Mutating a nanobody against a bacterial SCP orthologue domain-containing protein

The target is a bacterial SCP orthologue domain-containing protein from Actinomycetes, possibly a single domain of it: MSAGIGAPSSVLMPQRGTAAYDRSMPPRRRTDPADGRAALARWQDGADDRATRATAVRFTLEELADVAPGRSVEVRVPPDGAVQAVEGPRHTRGTPPNVVETDPQTWLALAAGELTWDEARAGGRLRASGDRADISHLLPLQAARRR

The starting nanobody, numbered sequentially along its chain, is: QVQLQESGGGLVQAGGSLRLSCAASERLPSNFVVGWFRQGPGKEREFAAAITRSLGDTYYADSVKGRFTISRDNDKNTVYLQMNSLKPDDTAVYYCAAARKRSYTLVPPESEYDYWGQGTQVTVSS

This is the structural model for those sequences.
């Protein structure tokens, strides 16, 4: 289930005109959801090969972007992927960007609820910079719930 | 059902080293922790060390810090306990155990470990 995070920052605003410009841009999901769910399940069951990890990371980043659509925070998980997420003001030149950066194993542990945001920060496993970079309220992801 | 098998115990002189191994019969899920407990003669079983499956975080009892090192090889489903600078007080049966981690900041208490090995004897002579 994908739940957009709120209406745009104001009341629901109908798009003026046809909105054809935005509708010509397909969603940026690159991971087949069935493949992503399978890789995540394998990772949760103990698989740690690079391909499974990378697919699980990309899938969970895409799930984050679906749950909290927007461009106010960039979440980086090198080398496996990055997304923009969370409604809010976009970064403007001359202000610090909102960036979350962590490694693949830490990201998957956060997404799956094996590690809390505060634990990851305190342990030096994740960096969050910028006034609005704290995404702890979006973790763990529903998509990472064990069956 | 996960089965755990310890190996590597034996007799060693004080100051010596041993490496214990704990092999799991199948791959453990990412949210598991593997720990080593020990029970010396006439003593209650006590925690020695633990390592998390996914992130590799390690925990040590104060009595072994700096002398013991826990590590894992997830490809082999095996956890190791490297024991250096052994003392007669380290004489014990060493048990490998596994638990699902329910606290992000604490090692599970002994009662939460659902899987146990048979134990391996370590004897440190003076």

Every structure and every verdict on binding here comes from prediction rather than measurement.

The first trial gives the nanobody threonine in place of Asp57 in CDR2, with leucine in place of Lys101 and serine in place of Thr105 in CDR3. Together they are predicted to boost binding. Thr105 only grazed the target's Glu119, whereas Ser105 hydrogen bonds to it through both side chain and backbone. The nanobody's Ser103 and the backbone of Tyr104 now bond to the same glutamate, a natural acceptor for hydroxyls and amides. This network plausibly outweighs the loss of the salt bridge from Asp57 to the target's Arg125, while position 101 has no lasting contact before or after. The credit cannot be divided, and all three mutations enter the working design.

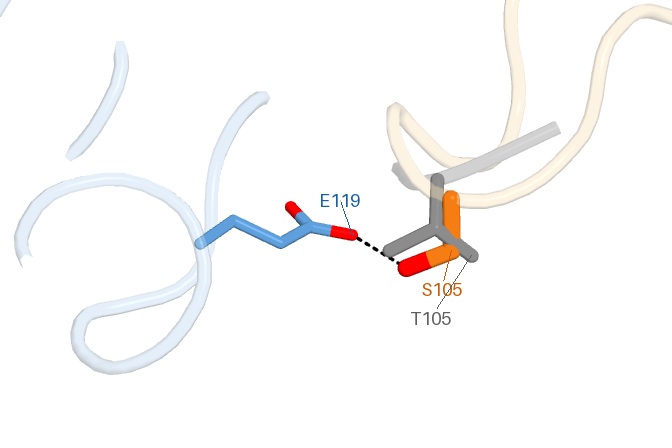
Serine in place of Thr105 beside the target's Glu119, with the old side chain gray, the new one orange and target residues blue. The close-ups each come from a single predicted structure, whose polar contacts are dashed; the text counts only contacts that most of the models share.

The next trial puts proline in place of Leu28 and aspartate in place of Asn31, both in CDR1, and glutamine in place of Arg100 in CDR3. The variant is predicted to bind far worse and is dropped. It has no reliable placement on the target, so we can reason only from the old contacts. Asn31 lay against the target's Glu114 and hydrogen bonded to its Arg146, and an aspartate there might be repelled by the glutamate. Proline could also distort CDR1, where Leu28 brushed the target's Asp45 and Gly46. Removing Arg100 should ease repulsion from Arg146, but any such benefit is hidden.

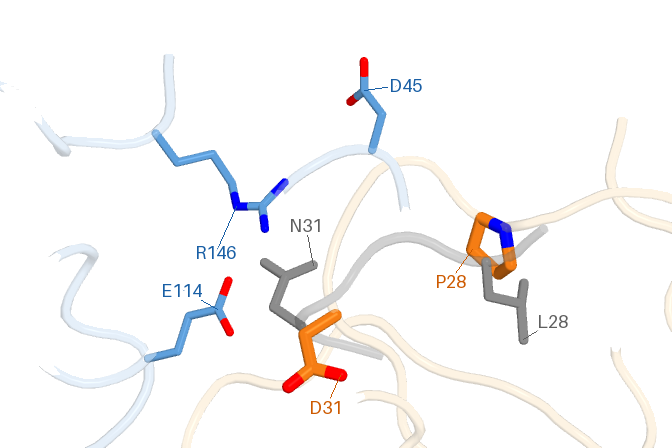
Aspartate in place of Asn31 and proline in place of Leu28, overlaid on the earlier pose with the target's Asp45, Glu114 and Arg146.

Leucine in place of Pro29, alone in CDR1, is predicted to diminish binding sharply and is not kept. The proline only skimmed the target's Gln44, Asp45, Gly46 and Arg146, yet without it the complex cannot be modelled with confidence. Its ring may hold the loop in the shape that lets neighboring Ser30 reach the target, or there may be no room for a larger residue.

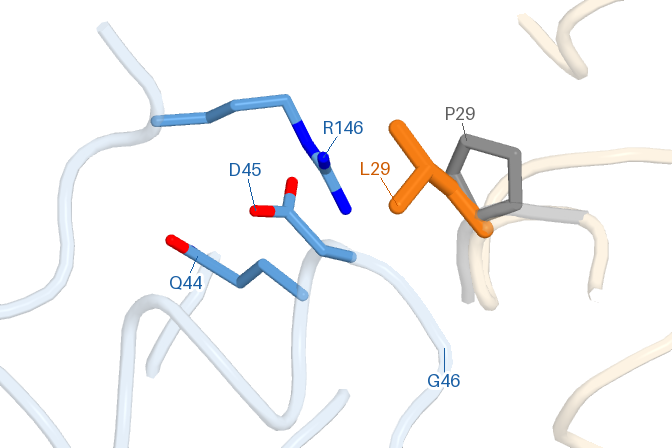
Leucine in place of Pro29, overlaid on the earlier pose with the target's Gln44, Asp45, Gly46 and Arg146.

Isoleucine in place of Leu55 in CDR2 comes next, with threonine in place of Tyr104 and asparagine in place of Ser105 in CDR3. This combination is predicted to bind much worse, and the working design stands. Leu55 nestled against the target's Gln105, Leu115 and Arg125, Tyr104 covered its Glu114, Leu115 and Glu119, and Ser105 bonded to Glu119. Isoleucine keeps the greasy character but branches closer to the backbone, and threonine cannot span what a ring does. With no dependable pose, the blame cannot be assigned.

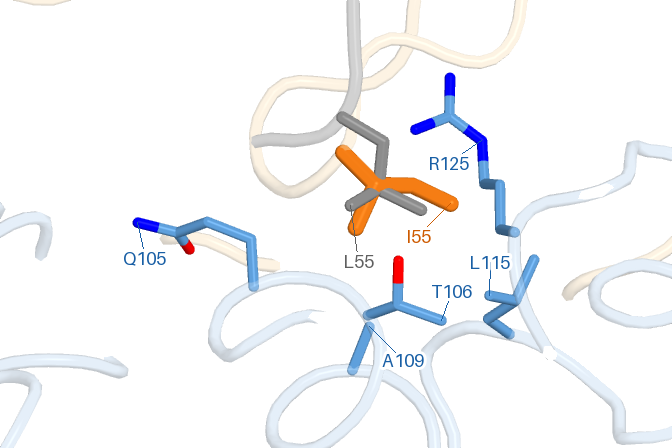
Isoleucine in place of Leu55 among the target's Gln105, Thr106, Ala109, Leu115 and Arg125.

Another trial combines histidine in place of Pro29, glutamate in place of Asn31 and aspartate in place of Thr57. These are predicted to diminish binding greatly, leave the docking uncertain and are discarded. Asp57 restores the residue that once paired with the target's Arg125, but the proline is lost again and an acid again sits where Asn31 met the target's Glu114. Either CDR1 mutation could be responsible.

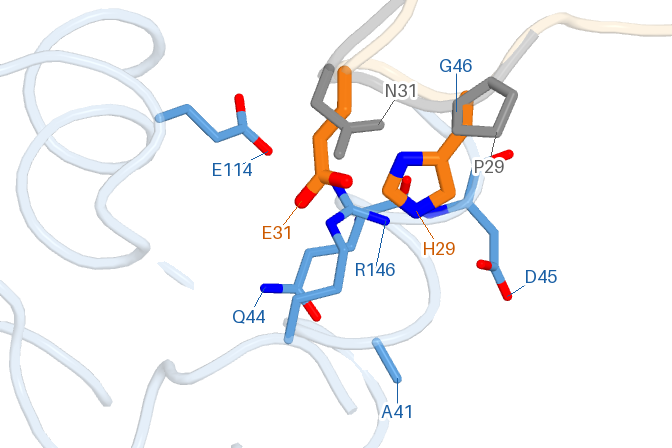
Histidine in place of Pro29 and glutamate in place of Asn31, overlaid on the earlier pose near the target's Gln44, Asp45, Glu114 and Arg146.

With histidine in place of Tyr104, the nanobody is predicted to bind worse, so tyrosine stays. Histidine keeps the backbone hydrogen bond to the target's Glu119 and still rests on Leu115, but it loses the tyrosine's packing against Glu114 and Glu119. The smaller, more polar ring probably covers too little of this surface.

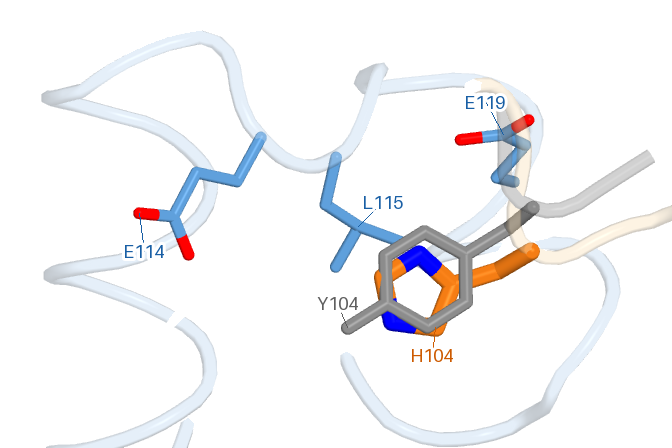
Histidine in place of Tyr104 with the target's Glu114, Leu115 and Glu119.

Serine in place of Thr52, in CDR2, is predicted to boost binding and joins the working design. Neither residue holds a contact with the target, and the one change elsewhere is that Tyr104 stops packing against the target's Glu119. The contacts do not explain the gain, though losing a methyl group might let the loop settle differently.

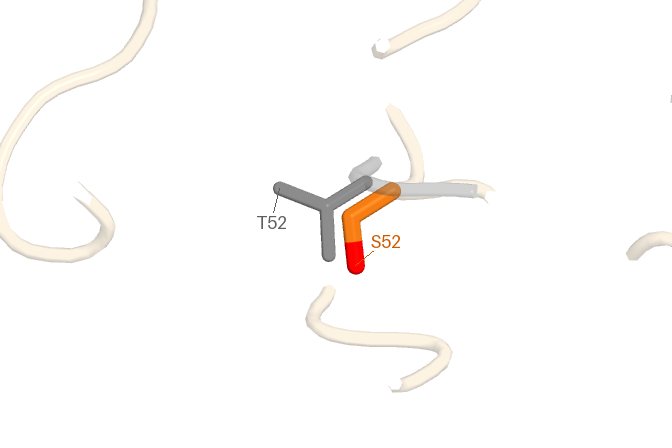
Serine in place of Thr52, with no target residue near enough to draw.

Two positions along, alanine in place of Ser54 is predicted to bind better and is carried forward. Like the serine, it makes only glancing contact with the target's Trp43 and Gln105. A methyl group may suit the edge of a tryptophan better than a hydroxyl that must shed water, but the contacts themselves show no difference.

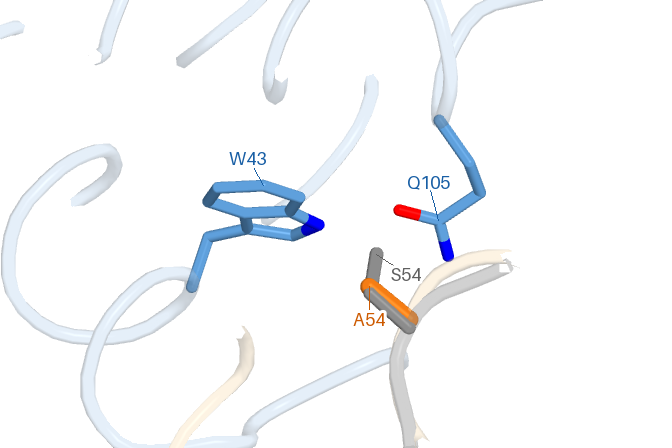
Alanine in place of Ser54 beside the target's Trp43 and Gln105.

Tryptophan in place of Phe32 and threonine in place of Val34, both in CDR1, are together predicted to boost binding, and the working design takes both. Neither position engages the target steadily, before or after. The nanobody's Arg27, however, gains a hydrogen bond to the backbone of the target's Asp45. I read this as a possible adjustment of the loop from within, which cannot be credited to either mutation alone.

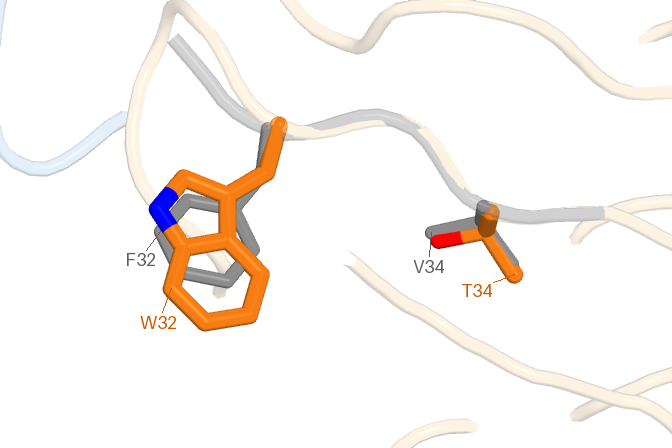
Tryptophan in place of Phe32 and threonine in place of Val34, with no target residue near enough to draw.

A variant with aspartate in place of Leu55 and lysine in place of Ser103 is predicted to bind far worse and is set aside. Leu55 sat among the target's Gln105, Ala109, Leu115 and Arg125, and Ser103 bonded to its Glu119. On paper each new charge has an opposite partner nearby, yet no convincing complex forms. Burying a carboxylate against alanine and leucine is likely costly, and lysine may be too long to stand in for the serine.

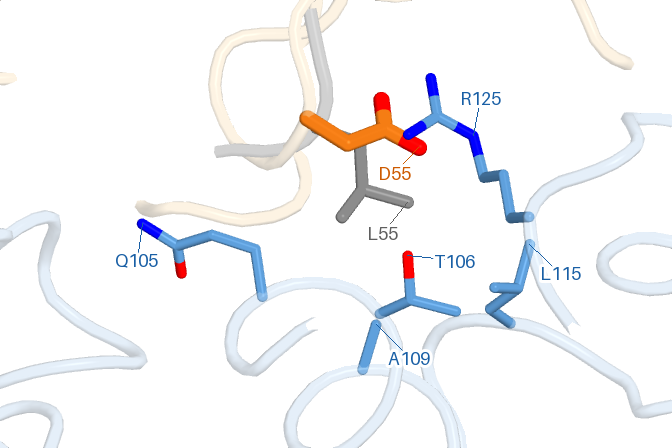
Aspartate in place of Leu55, overlaid on the earlier pose with the target's Gln105, Thr106, Ala109, Leu115 and Arg125.

Phenylalanine in place of Leu55, paired with proline in place of Ser105, is predicted to diminish binding severely. The pose becomes unreliable and neither is kept. Phenylalanine is hydrophobic but may not fit the space that leucine filled, while proline lacks the hydroxyl that Ser105 offered the target's Glu119 and may bend CDR3.

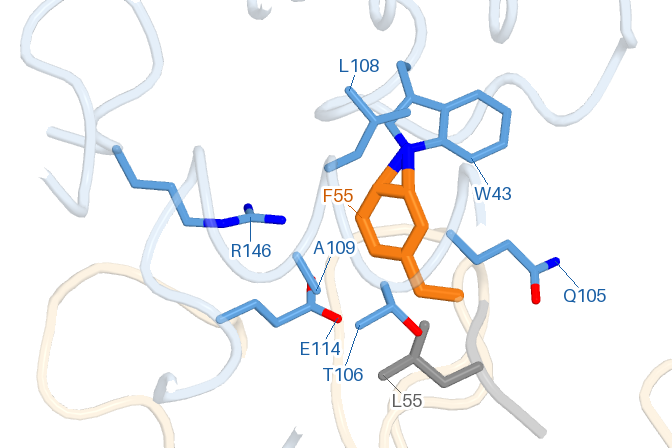
Phenylalanine in place of Leu55, with target residues including Trp43, Gln105, Leu108 and Ala109.

The following trial brings leucine in place of Arg27, arginine in place of Ser103 and histidine in place of Tyr104. It is predicted to bind much worse, with no trustworthy docking, and the working design is unchanged. Arg27 lay along the target's Gly46 and Ala47 and bonded to the backbone of Asp45, a bond that leucine's side chain cannot make. His104 was already unfavorable alone, and the larger drop here suggests a further cost from losing Arg27 or the bond from Ser103 to the target's Glu119.

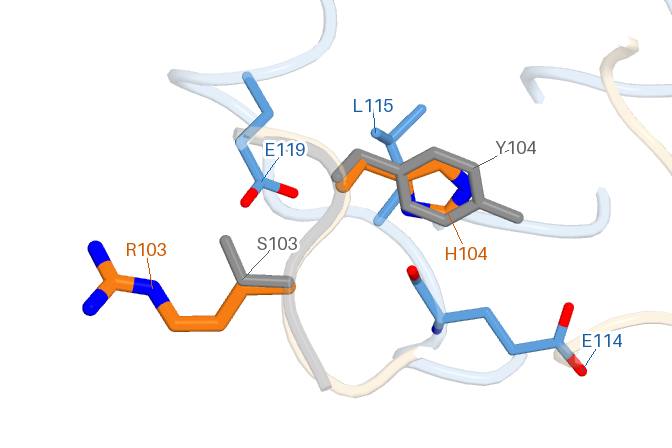
Histidine in place of Tyr104 and arginine in place of Ser103 near the target's Glu114, Leu115 and Glu119.

Tyrosine in place of Thr57, aspartate in place of Ser103 and aspartate in place of Tyr104 are predicted to diminish binding heavily and are left behind. The placement is again uncertain, but the chemistry suggests a cause: two acids now occupy a stretch that faced the target's Glu114 and Glu119, and the ring that covered its Leu115 is gone. Thr57 had only a slight contact with the target's Arg125, and the effect of its replacement cannot be separated.

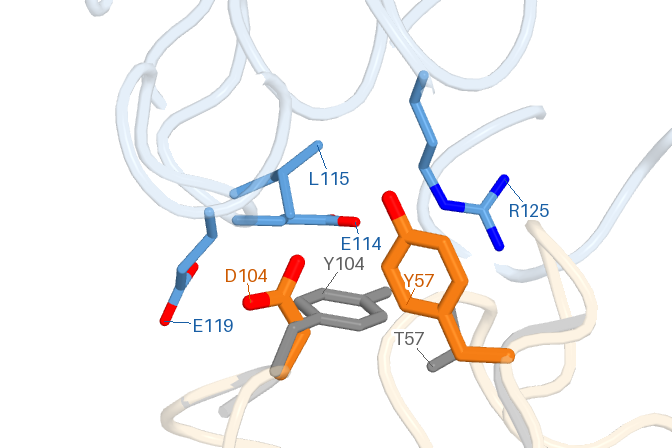
Aspartate in place of Tyr104 and tyrosine in place of Thr57, overlaid on the earlier pose with the target's Glu114, Leu115, Glu119 and Arg125.

With arginine in place of Ser30, arginine in place of Ser103 and proline in place of Tyr104, the nanobody is predicted to bind far worse, and none is adopted. Ser30 fitted closely against the target's Trp43 and Gln44, hydrogen bonding to the Gln44 backbone and to Glu114, so arginine is probably too bulky there. Proline removes both the ring of Tyr104 and a backbone amide suited to bonding with the target's Glu119, which also loses Ser103. No clear pose remains to tell these effects apart.

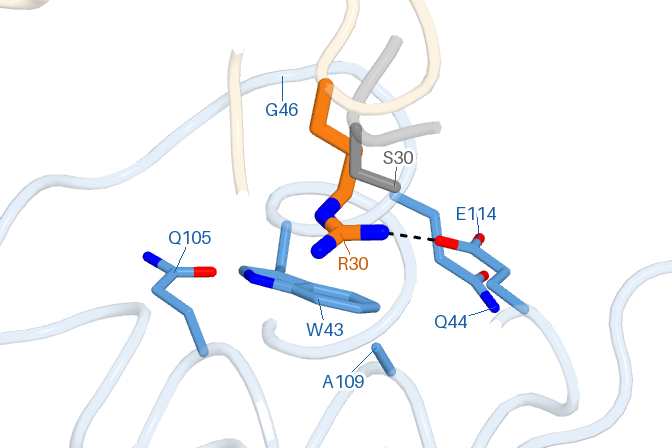
Arginine in place of Ser30, with target residues including Trp43, Gln44 and Glu114.

Threonine in place of Asn31, glycine in place of Leu55 and isoleucine in place of Ser103 are predicted to diminish binding steeply, so these too are dropped. Glycine leaves nothing to fill the leucine's niche, isoleucine has no hydroxyl for the target's Glu119, and threonine may meet its Glu114 less well than Asn31 did. The complex is too uncertain to say which matters most.

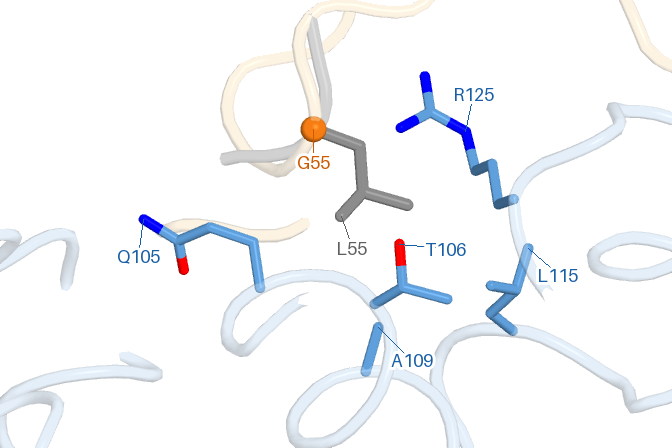
Glycine in place of Leu55, overlaid on the earlier pose with the target's Gln105, Thr106, Ala109, Leu115 and Arg125.

The best design overall is the working design, which carries Trp32, Thr34, Ser52, Ala54, Thr57, Leu101 and Ser105. It is predicted to bind far better than the start, with a confidently modelled interface: QVQLQESGGGLVQAGGSLRLSCAASERLPSNWVTGWFRQGPGKEREFAAAISRALGTTYYADSVKGRFTISRDNDKNTVYLQMNSLKPDDTAVYYCAAARLRSYSLVPPESEYDYWGQGTQVTVSS

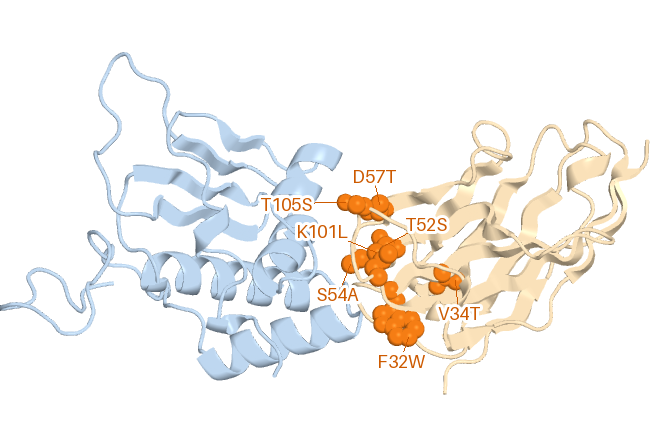
The whole final complex, with the target pale blue, the nanobody pale orange and side chains that differ from the start as orange spheres.

The predictions favor a binder that meets this acidic surface with small, neutral hydrogen bond donors and a few well-fitted hydrophobic groups. In CDR3, that means serines at 103 and 105 for the target's helical Glu119, with Tyr104 between them, its ring over the target's Glu114 and Leu115. In CDR2, it means Leu55 among the target's Gln105, Ala109, Leu115 and Arg125, and small residues at 52 and 54, with Ala54 resting on the target's Trp43 in the final model. In CDR1, it means Pro29, a compact Ser30 against the target's Trp43 and Gln44, and a neutral Asn31 beside its Glu114. Arg27 and, from CDR2, Arg53 bond to the target's backbone at Asp45 and Gly46.

The predictions disfavor acids facing Glu114 or Glu119, long or greasy side chains at the nanobody's position 103, bulk at 30, and departures from Leu55, though all of this rests on combined mutations. The costs of leucine at 29 and histidine at 104 are each seen in isolation. A charge added merely because an opposite one lies nearby is a poor bet in these models, while modest changes just behind the contacting residues are worth trying.